Side-chain swaps in an antibody Fv against a DUF2283 protein

The target is a DUF2283 domain-containing protein from Pseudomonadota, and the sequence used here may be one domain of it. Its binding site consists of beta strands and nearby loops, where hydrophobic, polar and charged side chains mingle.

Target sequence: MKITYDDQDDILHIEFSKEPIIKDVSHGWNVNIGFGTKGIVEITILEAKAGGYWPLENAKELLLLAA

The binder is an antibody Fv, made of a heavy variable domain (VH) and a light one (VL).

Starting sequence: VH: EVQLVQSGAEVKKPGESLKISCKGSGDSKVKFNTGWVRQMPGKGLEWMGLIYHDDGATEYSPSFQGQVTISADKSITTAYLQWSSLKASDTAMYYCARSFGRSPLILISWGQGTLVTVSS VL: DIVMTQTPLSSPVTLGQPASISCRSSQSLLNSDGKILLSWLQQRPGQPPRLLIYEASNRHSGVPDRFSGSGAGTDFTLKISRVEAEDVGVYYCMQTVQFPLTFGGGTKVEIK

Computed backbone of the complex, before any changes:
Amino acid sequence: MKITYDDQDDILHIEFSKEPIIKDVSHGWNVNIGFGTKGIVEITILEAKAGGYWPLENAKELLLLAA
Amino acid sequence: EVQLVQSGAEVKKPGESLKISCKGSGDSKVKFNTGWVRQMPGKGLEWMGLIYHDDGATEYSPSFQGQVTISADKSITTAYLQWSSLKASDTAMYYCARSFGRSPLILISWGQGTLVTVSS
Amino acid sequence: DIVMTQTPLSSPVTLGQPASISCRSSQSLLNSDGKILLSWLQQRPGQPPRLLIYEASNRHSGVPDRFSGSGAGTDFTLKISRVEAEDVGVYYCMQTVQFPLTFGGGTKVEIK
């Protein structure tokens, strides 16, 4: 799992695998979840700090949901 | 915050080629989708097409299919709108707009616009 | 193509009074996930468009709460509860449920 936070643009990106994305689902204007055949591949959040998603206070919980 | 910066105003003659650009600010690993919108002087908004940055696929409005080319560079931060032969009727303001993800499309960010003037 | 029809073309409003803008689509804007893919954009004089409302009723980040969107099916409304001088401009509805993406013709809000 790789977590990247772009401080300049306030973008949080969480990569769970390198599997190809076959479907994505957006929640609101700022959250996108990419799915592969085996589950979640990535999560991307715009305005992550402004929206209260960053710093990721419960990164372990998100990791468990992806497993 | 994602900001879109477009290339500067252009003054051209009929028959000339032109390529204008739309660049996202900052270093981002997020693959956006960039659309292009025309606004003729004193008129409303017209969607021209878009490009998906993740695979380079394009979707064109039937009104603009074959009239312009939409492309992106391999860095996925810059999209382009290109004419091979400009006409006076291409005089307009051109905006880029970005969406996030493939479904649903929501144009969340807009560039400042590029004024293209085509006159003899 | 989905035709988007806006009324009125022009909405002169007294400062502090409400404004209401209608948008009608030629077919449903509901996608397979149950989302209504209608957006409202604001274009202030000399500025690019900006997103106000997405999915018919959700305010985008930074949009004042005097803006509200409503509607379902084919009939949608943007309301400004108390018009301020900075609200002058042209408002567009836009559908993104299918290609080609289409805009309404615009409604000019101005202070009388």
């Amino acid at each position: 799992m790789k977590i990247t936070y772009d401080d300049q643009d306030d973008i949080l990106h969480i990569e769970f695998s390198k599997e190809p994305i076959i479907k994505d689902v957006s929640h609101g204007w700022n959250v996108n979840i990419g799915f592969g055949t085996k589950g979640i591949v990535e999560i991307t959040i715009l305005e992550a700090k402004a929206g209260g998603y960053w710093p990721l206070e419960n990164a372990k919980e998100l990791l468990l949901l992806a497993a | 915050e994602v900001q879109l910066v477009q290339s500067g105003a252009e003054v051209k003659k009929p028959g000339e080629s032109l390529k204008i650009s739309c660049k996202g600010s900052g270093d981002s690993k997020v693959k956006f989708n960039t659309g292009w919108v025309r606004q003729m002087p004193g008129k409303g908004l017209e969607w021209m097409g878009l490009i998906y940055h993740d695979d380079g696929a394009t979707e064109y409005s039937p009104s603009f299919q074959g009239q312009v080319t939409i492309s992106a560079d391999k860095s996925i931060t810059t999209a382009y709108l290109q004419w091979s032969s400009l006409k006076a009727s291409d005089t307009a303001m051109y905006y880029c707009a970005r969406s996030f993800g493939r479904s649903p499309l929501i144009l969340i960010s807009w560039g400042q616009g590029t004024l293209v003037t085509v006159s003899s | 193509d989905i035709v988007m029809t806006q009324t009125p073309l022009s909405s002169p409003v007294t400062l502090g009074q409400p404004a209401s803008i209608s948008c009608r689509s030629s077919q449903s804007l509901l996608n397979s996930d149950g989302k209504i893919l209608l957006s409202w954009l604001q274009q202030r004089p000399g500025q690019p468009p900006r997103l106000l409302i997405y999915e018919a009723s959700n305010r985008h980040s930074g949009v004042p709460d005097r803006f509200s969107g409503s509607g379902a099916g084919t009939d949608f409304t943007l309301k400004i509860s108390r018009v301020e001088a900075e609200d002058v401009g042209v408002y567009y509805c836009m559908q993104t449920v299918q290609f080609p993406l289409t805009f309404g013709g615009g409604t000019k809000v101005e202070i009388k």

Every structure and binding outcome here comes from computational prediction, and none is measured. Numbering runs sequentially along each chain and follows no antibody scheme. Binder residues are marked VH or VL, and unmarked ones belong to the target. Each round alters the best design so far, called the parent sequence, and is judged against it.

Should swapping VH phenylalanine 100 to leucine be considered a gain in binding? Yes, it is predicted to gain binding. This position in CDR-H3, the third heavy-chain binding loop, rests against the target's Asn30, Val31, Asn32, Thr44 and Leu46. Leucine keeps the same partners, so the contacts alone do not explain the gain, though a smaller, branched side chain may fit this surface more comfortably than a flat ring. VH Leu100 joins the parent sequence.

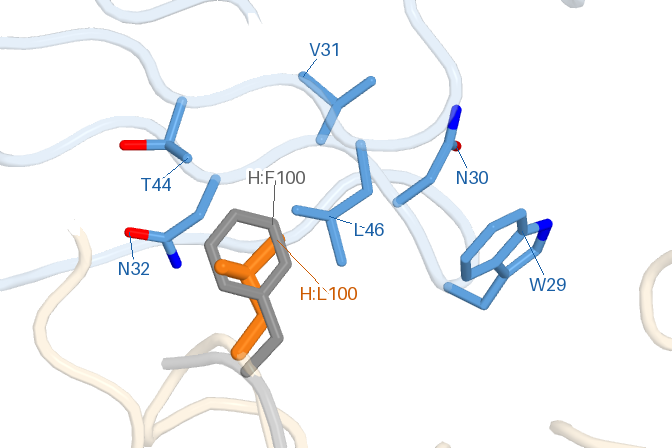
VH phenylalanine 100 to leucine, with the old side chain in gray, the new one in orange and target residues, including Asn32, Thr44 and Leu46, in blue. Here and below, any dashes link polar atoms that lie close in one sampled model; some don't hold up in repeat predictions, and the text doesn't count them.

Which better describes a variant combining VH isoleucine 108 to arginine with VL histidine 60 to methionine: a stronger binder than the parent sequence, or a weaker one? A far weaker one, by prediction. These CDR-H3 and CDR-L2 positions lie against the target's Trp29 before and after. VH Ile106 now meets that ring too, but VL Ser61 loses both its contact with Trp29 and its hydrogen bond to Glu47. Arginine's charge may be costly where a hydrophobic side chain sat, although the blame cannot be divided between the swaps. Neither is kept.

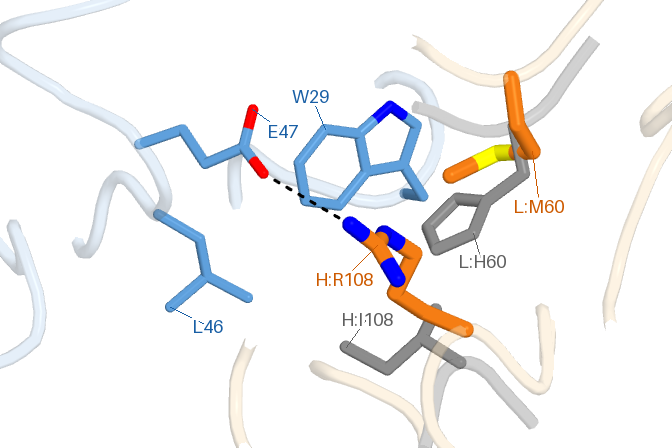
VH isoleucine 108 to arginine and VL histidine 60 to methionine, beside target Trp29, Leu46 and Glu47.

Does VL valine 97 to isoleucine leave affinity intact? Yes, predicted affinity is intact. Neither side chain at this CDR-L3 position makes lasting contact with the target, so the added carbon presumably has nothing to work on. The parent sequence keeps valine.

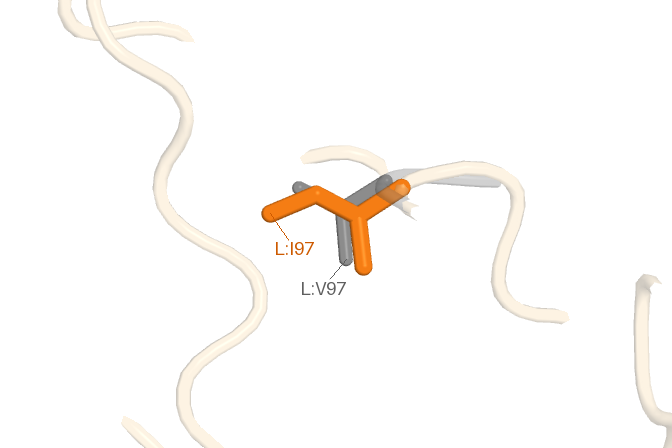
VL valine 97 to isoleucine, with no target residue near enough to be drawn.

Is VH aspartate 27 to tyrosine a gain-of-binding swap? No, its computed effect is neutral. The aspartate, in CDR-H1, sits near the target's Asp6, another negative charge. Tyrosine removes that pairing but only grazes Asp6. Relieving a repulsion sounds useful, yet water may already screen this one. The swap is not carried forward.

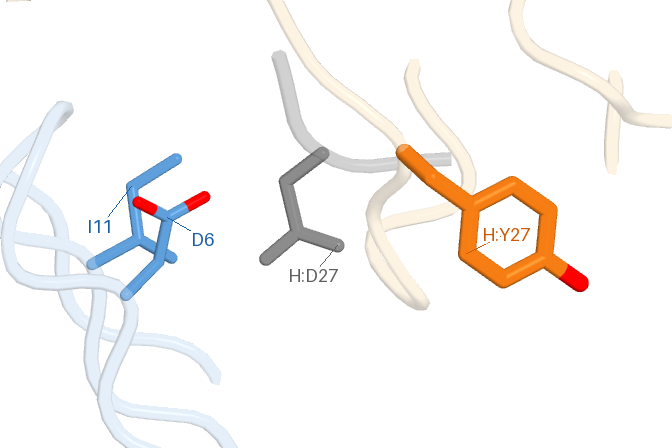
VH aspartate 27 to tyrosine, near target Asp6 and Ile11.

Does VH leucine 100 to asparagine make a stronger binder or a weaker one? A weaker one, in the prediction. Asparagine stays against Leu46 and makes a backbone hydrogen bond to Ser26, but gives up leucine's packing with Asn30, Val31, Asn32 and Thr44. The two side chains are similar in size, which suggests that nonpolar character matters here. Even polar target residues have carbon surfaces for a leucine to cover. Leucine stays.

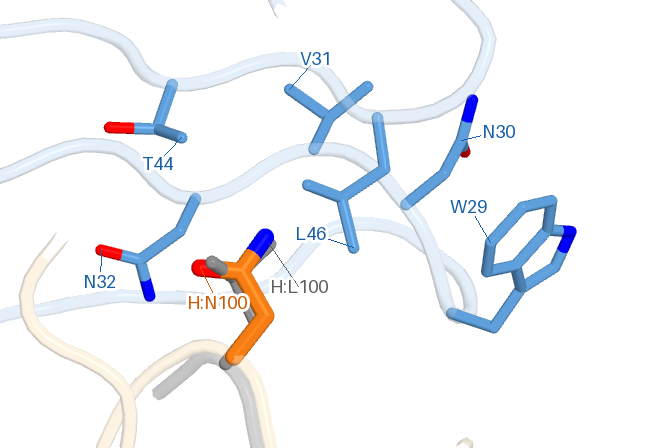
VH leucine 100 to asparagine, among target Asn30, Val31, Asn32, Thr44 and Leu46.

Does affinity hold when VH leucine 100 to phenylalanine is paired with VH isoleucine 108 to histidine? No, modelled affinity drops. Phenylalanine covers the same residues as leucine and adds a backbone hydrogen bond to Ser26. Histidine still lies against Trp29, which VH Ile106 now also touches, so the contacts offer no clear cause. Undoing the first round's swap could account for the loss, leaving histidine's own effect unknown. The parent sequence is unchanged.

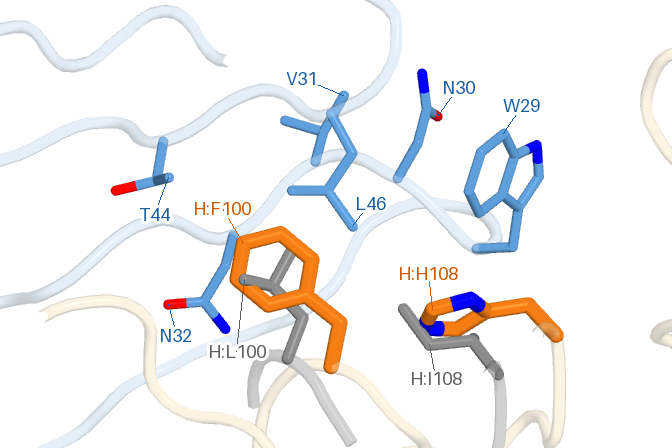
VH leucine 100 to phenylalanine and VH isoleucine 108 to histidine, with target residues including Trp29, Asn32 and Leu46.

Should VH lysine 31 to arginine, together with VH isoleucine 108 to tyrosine, count as a gain-of-binding variant? Yes, it is expected to gain binding. The lysine, in CDR-H1, has no settled partner on the target. Arginine forms salt bridges with Asp24 and Glu42, hydrogen bonds to Asn32 and leans on Ile21, plausibly because its broad guanidinium group can donate hydrogen bonds to several neighbours at once. Tyrosine keeps isoleucine's contact with Trp29 and extends to Leu46.

Around them, VH Ile106 settles against Gly28 and Trp29, and VH Leu100 gains a backbone hydrogen bond to Ser26, while VL Ser61 slips off Trp29. This round alone cannot say which swap earns the gain. Both enter the parent sequence.

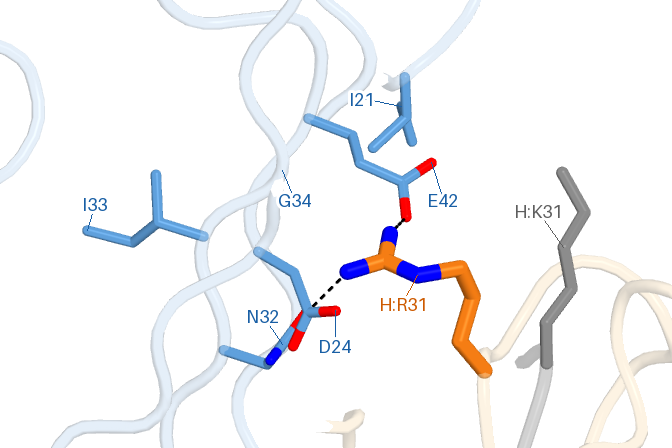
VH lysine 31 to arginine, with target residues including Ile21, Asp24, Asn32 and Glu42.

Is the VH arginine 102 to asparagine variant stronger or weaker than this parent sequence? Neither; it is predicted to bind equivalently. Both residues at this CDR-H3 position rest on Asp24 and hydrogen bond to it through their backbone, which may be why the positive charge is dispensable. VH Ser103 picks up a backbone hydrogen bond to Ser26 without evident benefit. Arginine is retained.

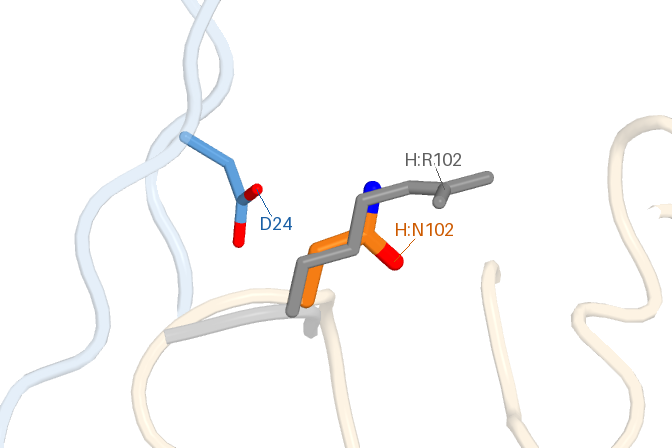
VH arginine 102 to asparagine, next to target Asp24.

Do VH arginine 31 to alanine and VH leucine 100 to valine together leave affinity intact? No, predicted affinity falls. Alanine loses everything arginine had with Ile21, Asp24, Asn32 and Glu42. Valine touches Asn32, Thr44 and Leu46, but lets go of Asn30, Val31 and the backbone bond to Ser26. New contacts elsewhere, such as VH Val2 with Ile11 and VH Val30 with His13, do not compensate. The missing salt bridges are a plausible cause, but either swap could contribute, and both are discarded.

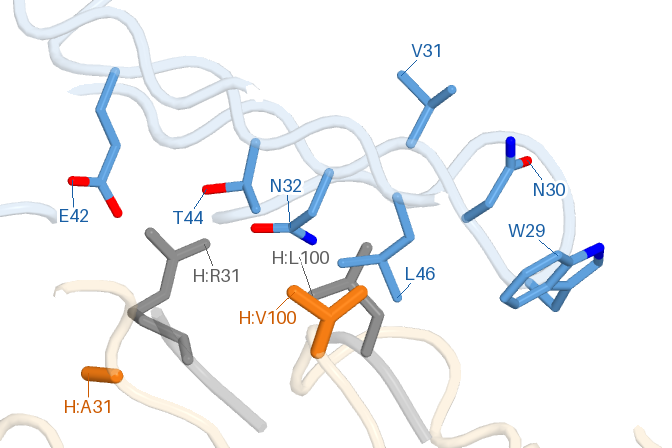
VH leucine 100 to valine and VH arginine 31 to alanine, with target residues including Asn30, Val31, Asn32 and Glu42.

Taken alone in the current parent sequence, is VH leucine 100 to phenylalanine a gain-of-binding swap? No, it is computed to lose binding. The ring keeps all of leucine's contacts and adds Thr44, so touching more residues need not mean fitting better. This agrees with the first round and again suggests a preference of shape. Leucine remains.

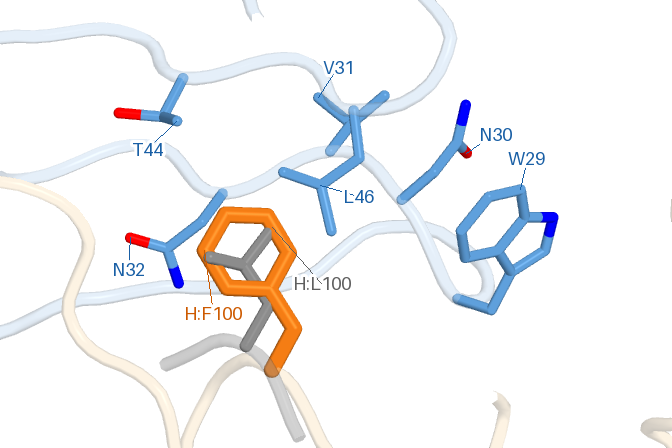
VH leucine 100 to phenylalanine, against target Asn30, Val31, Asn32, Thr44 and Leu46.

Which describes VL histidine 60 to leucine better, a stronger binder or a weaker one? Neither; modelled binding is about equal. Leucine lies against Trp29 as histidine does, suggesting that this contact does not depend on histidine's polar ring. The swap is set aside.

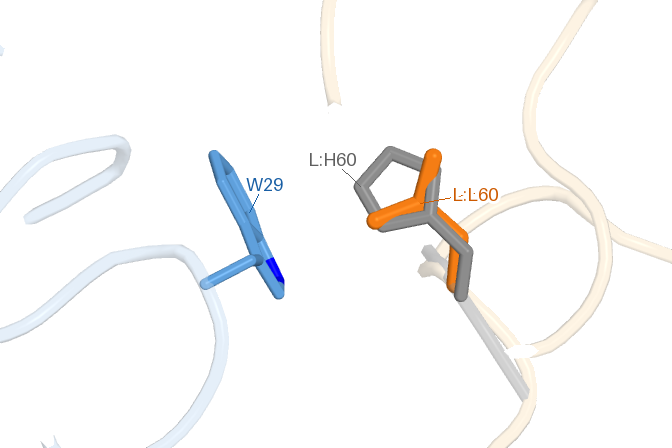
VL histidine 60 to leucine, beside target Trp29.

Does VH glycine 101 to lysine preserve affinity? No, affinity is predicted to drop. This CDR-H3 glycine only brushes Asp24, Ser26 and Asn32. Lysine presses on Ser26 and hydrogen bonds to the backbone of Gly28, but its neighbours pay: VH Leu100 loses its backbone bond to Ser26, and VH Arg102 loses both its backbone bond and its packing with Asp24. Having no side chain here probably lets the loop lie close along the target strand. Glycine stays.

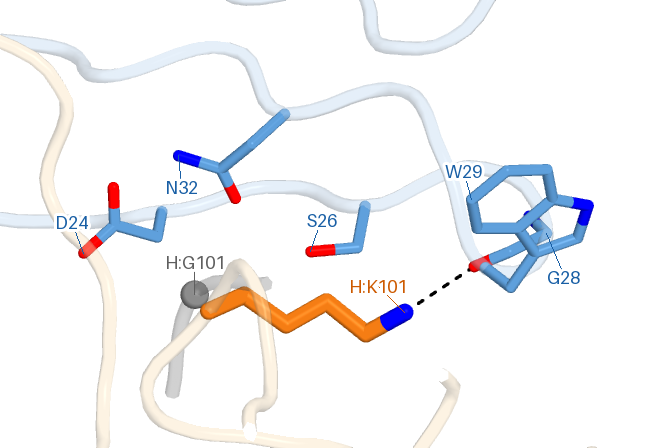
VH glycine 101 to lysine, with target Asp24, Ser26, Gly28, Trp29 and Asn32.

Should VL histidine 60 to phenylalanine be considered a gain in binding? No, the prediction is neutral. Phenylalanine also sits against Trp29, and since histidine, leucine and phenylalanine fare alike, covering the tryptophan seems to be enough at this position. The parent sequence keeps histidine.

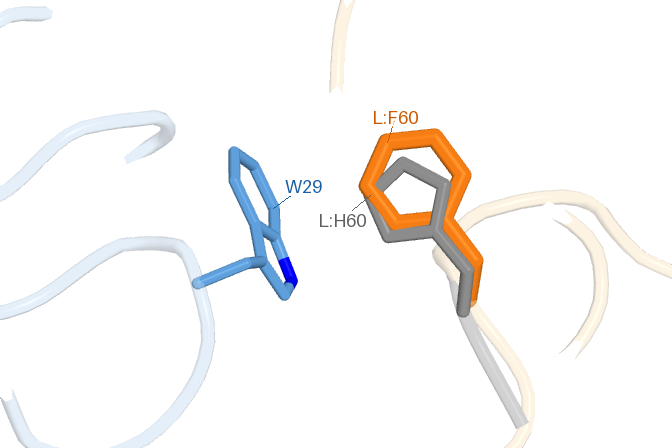
VL histidine 60 to phenylalanine, beside target Trp29.

Does VH lysine 29 to glutamine give a stronger binder or a weaker one? Neither; it is expected to bind about as well. The CDR-H1 lysine rests on His13, with its charge near the target's Lys2. Glutamine removes the like-charge pairing but makes only glancing contact with Thr4, His13 and Glu42. The relief and the lost packing may cancel, or both may be minor. Lysine is kept.

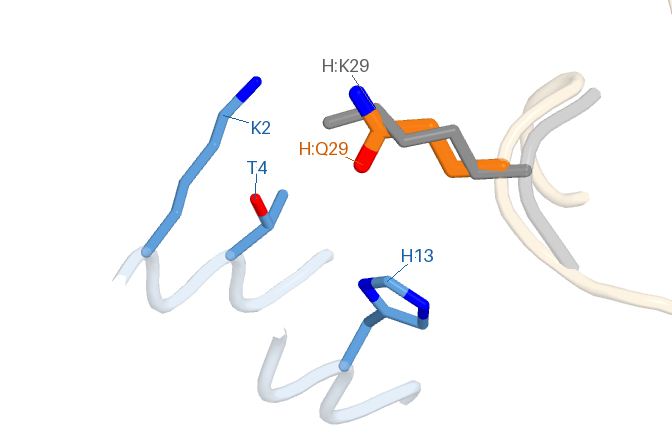
VH lysine 29 to glutamine, near target Lys2, Thr4 and His13.

Does VH tyrosine 108 to methionine leave affinity intact? Yes, computed affinity holds. Methionine maintains the contact with Trp29 but not the one with Leu46, so neither an aromatic ring nor that extra reach appears essential. This hints that VH Arg31 mattered in the earlier paired gain, although methionine and tyrosine might both improve on isoleucine. Tyrosine stays in the parent sequence.

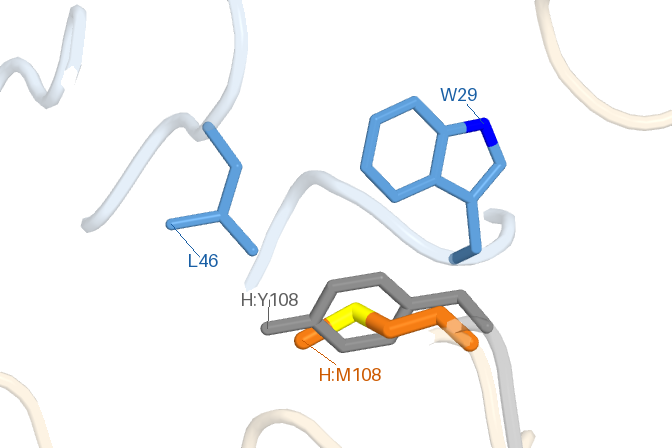
VH tyrosine 108 to methionine, with target Trp29 and Leu46.

Is VH proline 104 to asparagine a gain-of-binding swap? Yes, it gains predicted binding. The CDR-H3 proline sits against Ser26, whereas asparagine hydrogen bonds to the backbone of Gly28. Next door, VH Ser103 gains packing and a backbone hydrogen bond with Asp24, and VH Phe32 reaches Ile11. In exchange, VH Val30 leaves Thr44, and VH Leu100 loses Val31 and its backbone bond to Ser26. The benefit may come from the new hydrogen bonds, from releasing proline's constraint on the loop, or from both. The swap is carried forward.

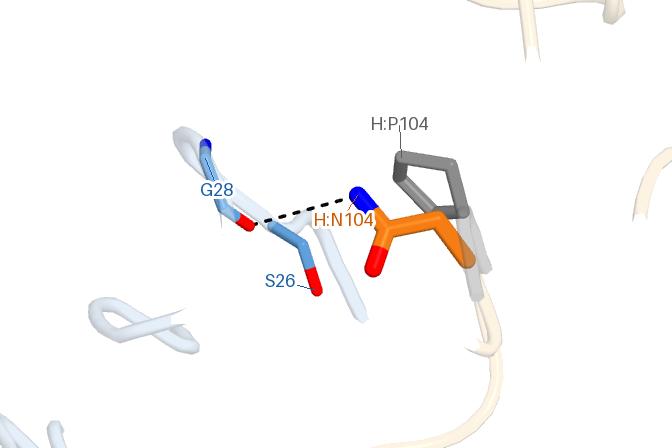
VH proline 104 to asparagine, beside target Ser26 and Gly28.

The best design overall differs from the start by VH Arg31, VH Leu100, VH Asn104 and VH Tyr108, with VL unchanged. It is predicted to bind far better than the starting sequence, and its interface is modelled with confidence.

Final sequence: VH: EVQLVQSGAEVKKPGESLKISCKGSGDSKVRFNTGWVRQMPGKGLEWMGLIYHDDGATEYSPSFQGQVTISADKSITTAYLQWSSLKASDTAMYYCARSLGRSNLILYSWGQGTLVTVSS VL: DIVMTQTPLSSPVTLGQPASISCRSSQSLLNSDGKILLSWLQQRPGQPPRLLIYEASNRHSGVPDRFSGSGAGTDFTLKISRVEAEDVGVYYCMQTVQFPLTFGGGTKVEIK

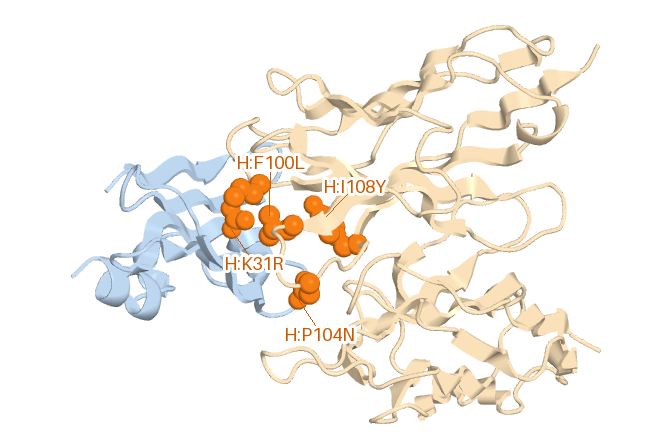
The whole final complex, with the target in pale blue, the binder in pale orange and the side chains that differ from the start as orange spheres.

Against this target, the predictions favor an interface centred on CDR-H3. At VH 100, over Asn30, Asn32, Thr44 and Leu46, they prefer the medium-sized, aliphatic leucine to phenylalanine or asparagine. They favor glycine at VH 101 and asparagine at VH 104, in a loop that hydrogen bonds to Asp24, Ser26 and Gly28. Arginine at VH 31, reaching Asn32 and Glu42, belongs to the best designs, though it is never tested alone.

Around the target's Trp29, the predictions favor uncharged side chains with some bulk. Tyrosine or methionine serves at VH 108, and histidine, leucine or phenylalanine at VL 60, alongside VH Ile106 and VL Tyr54. They argue against lysine at VH 101, against shortening VH 31 and VH 100 together, and most strongly against combining arginine at VH 108 with methionine at VL 60. They show little return from the swaps that remove like charges at VH 27 and VH 29, or from enlarging VL 97, which lies out of the target's reach.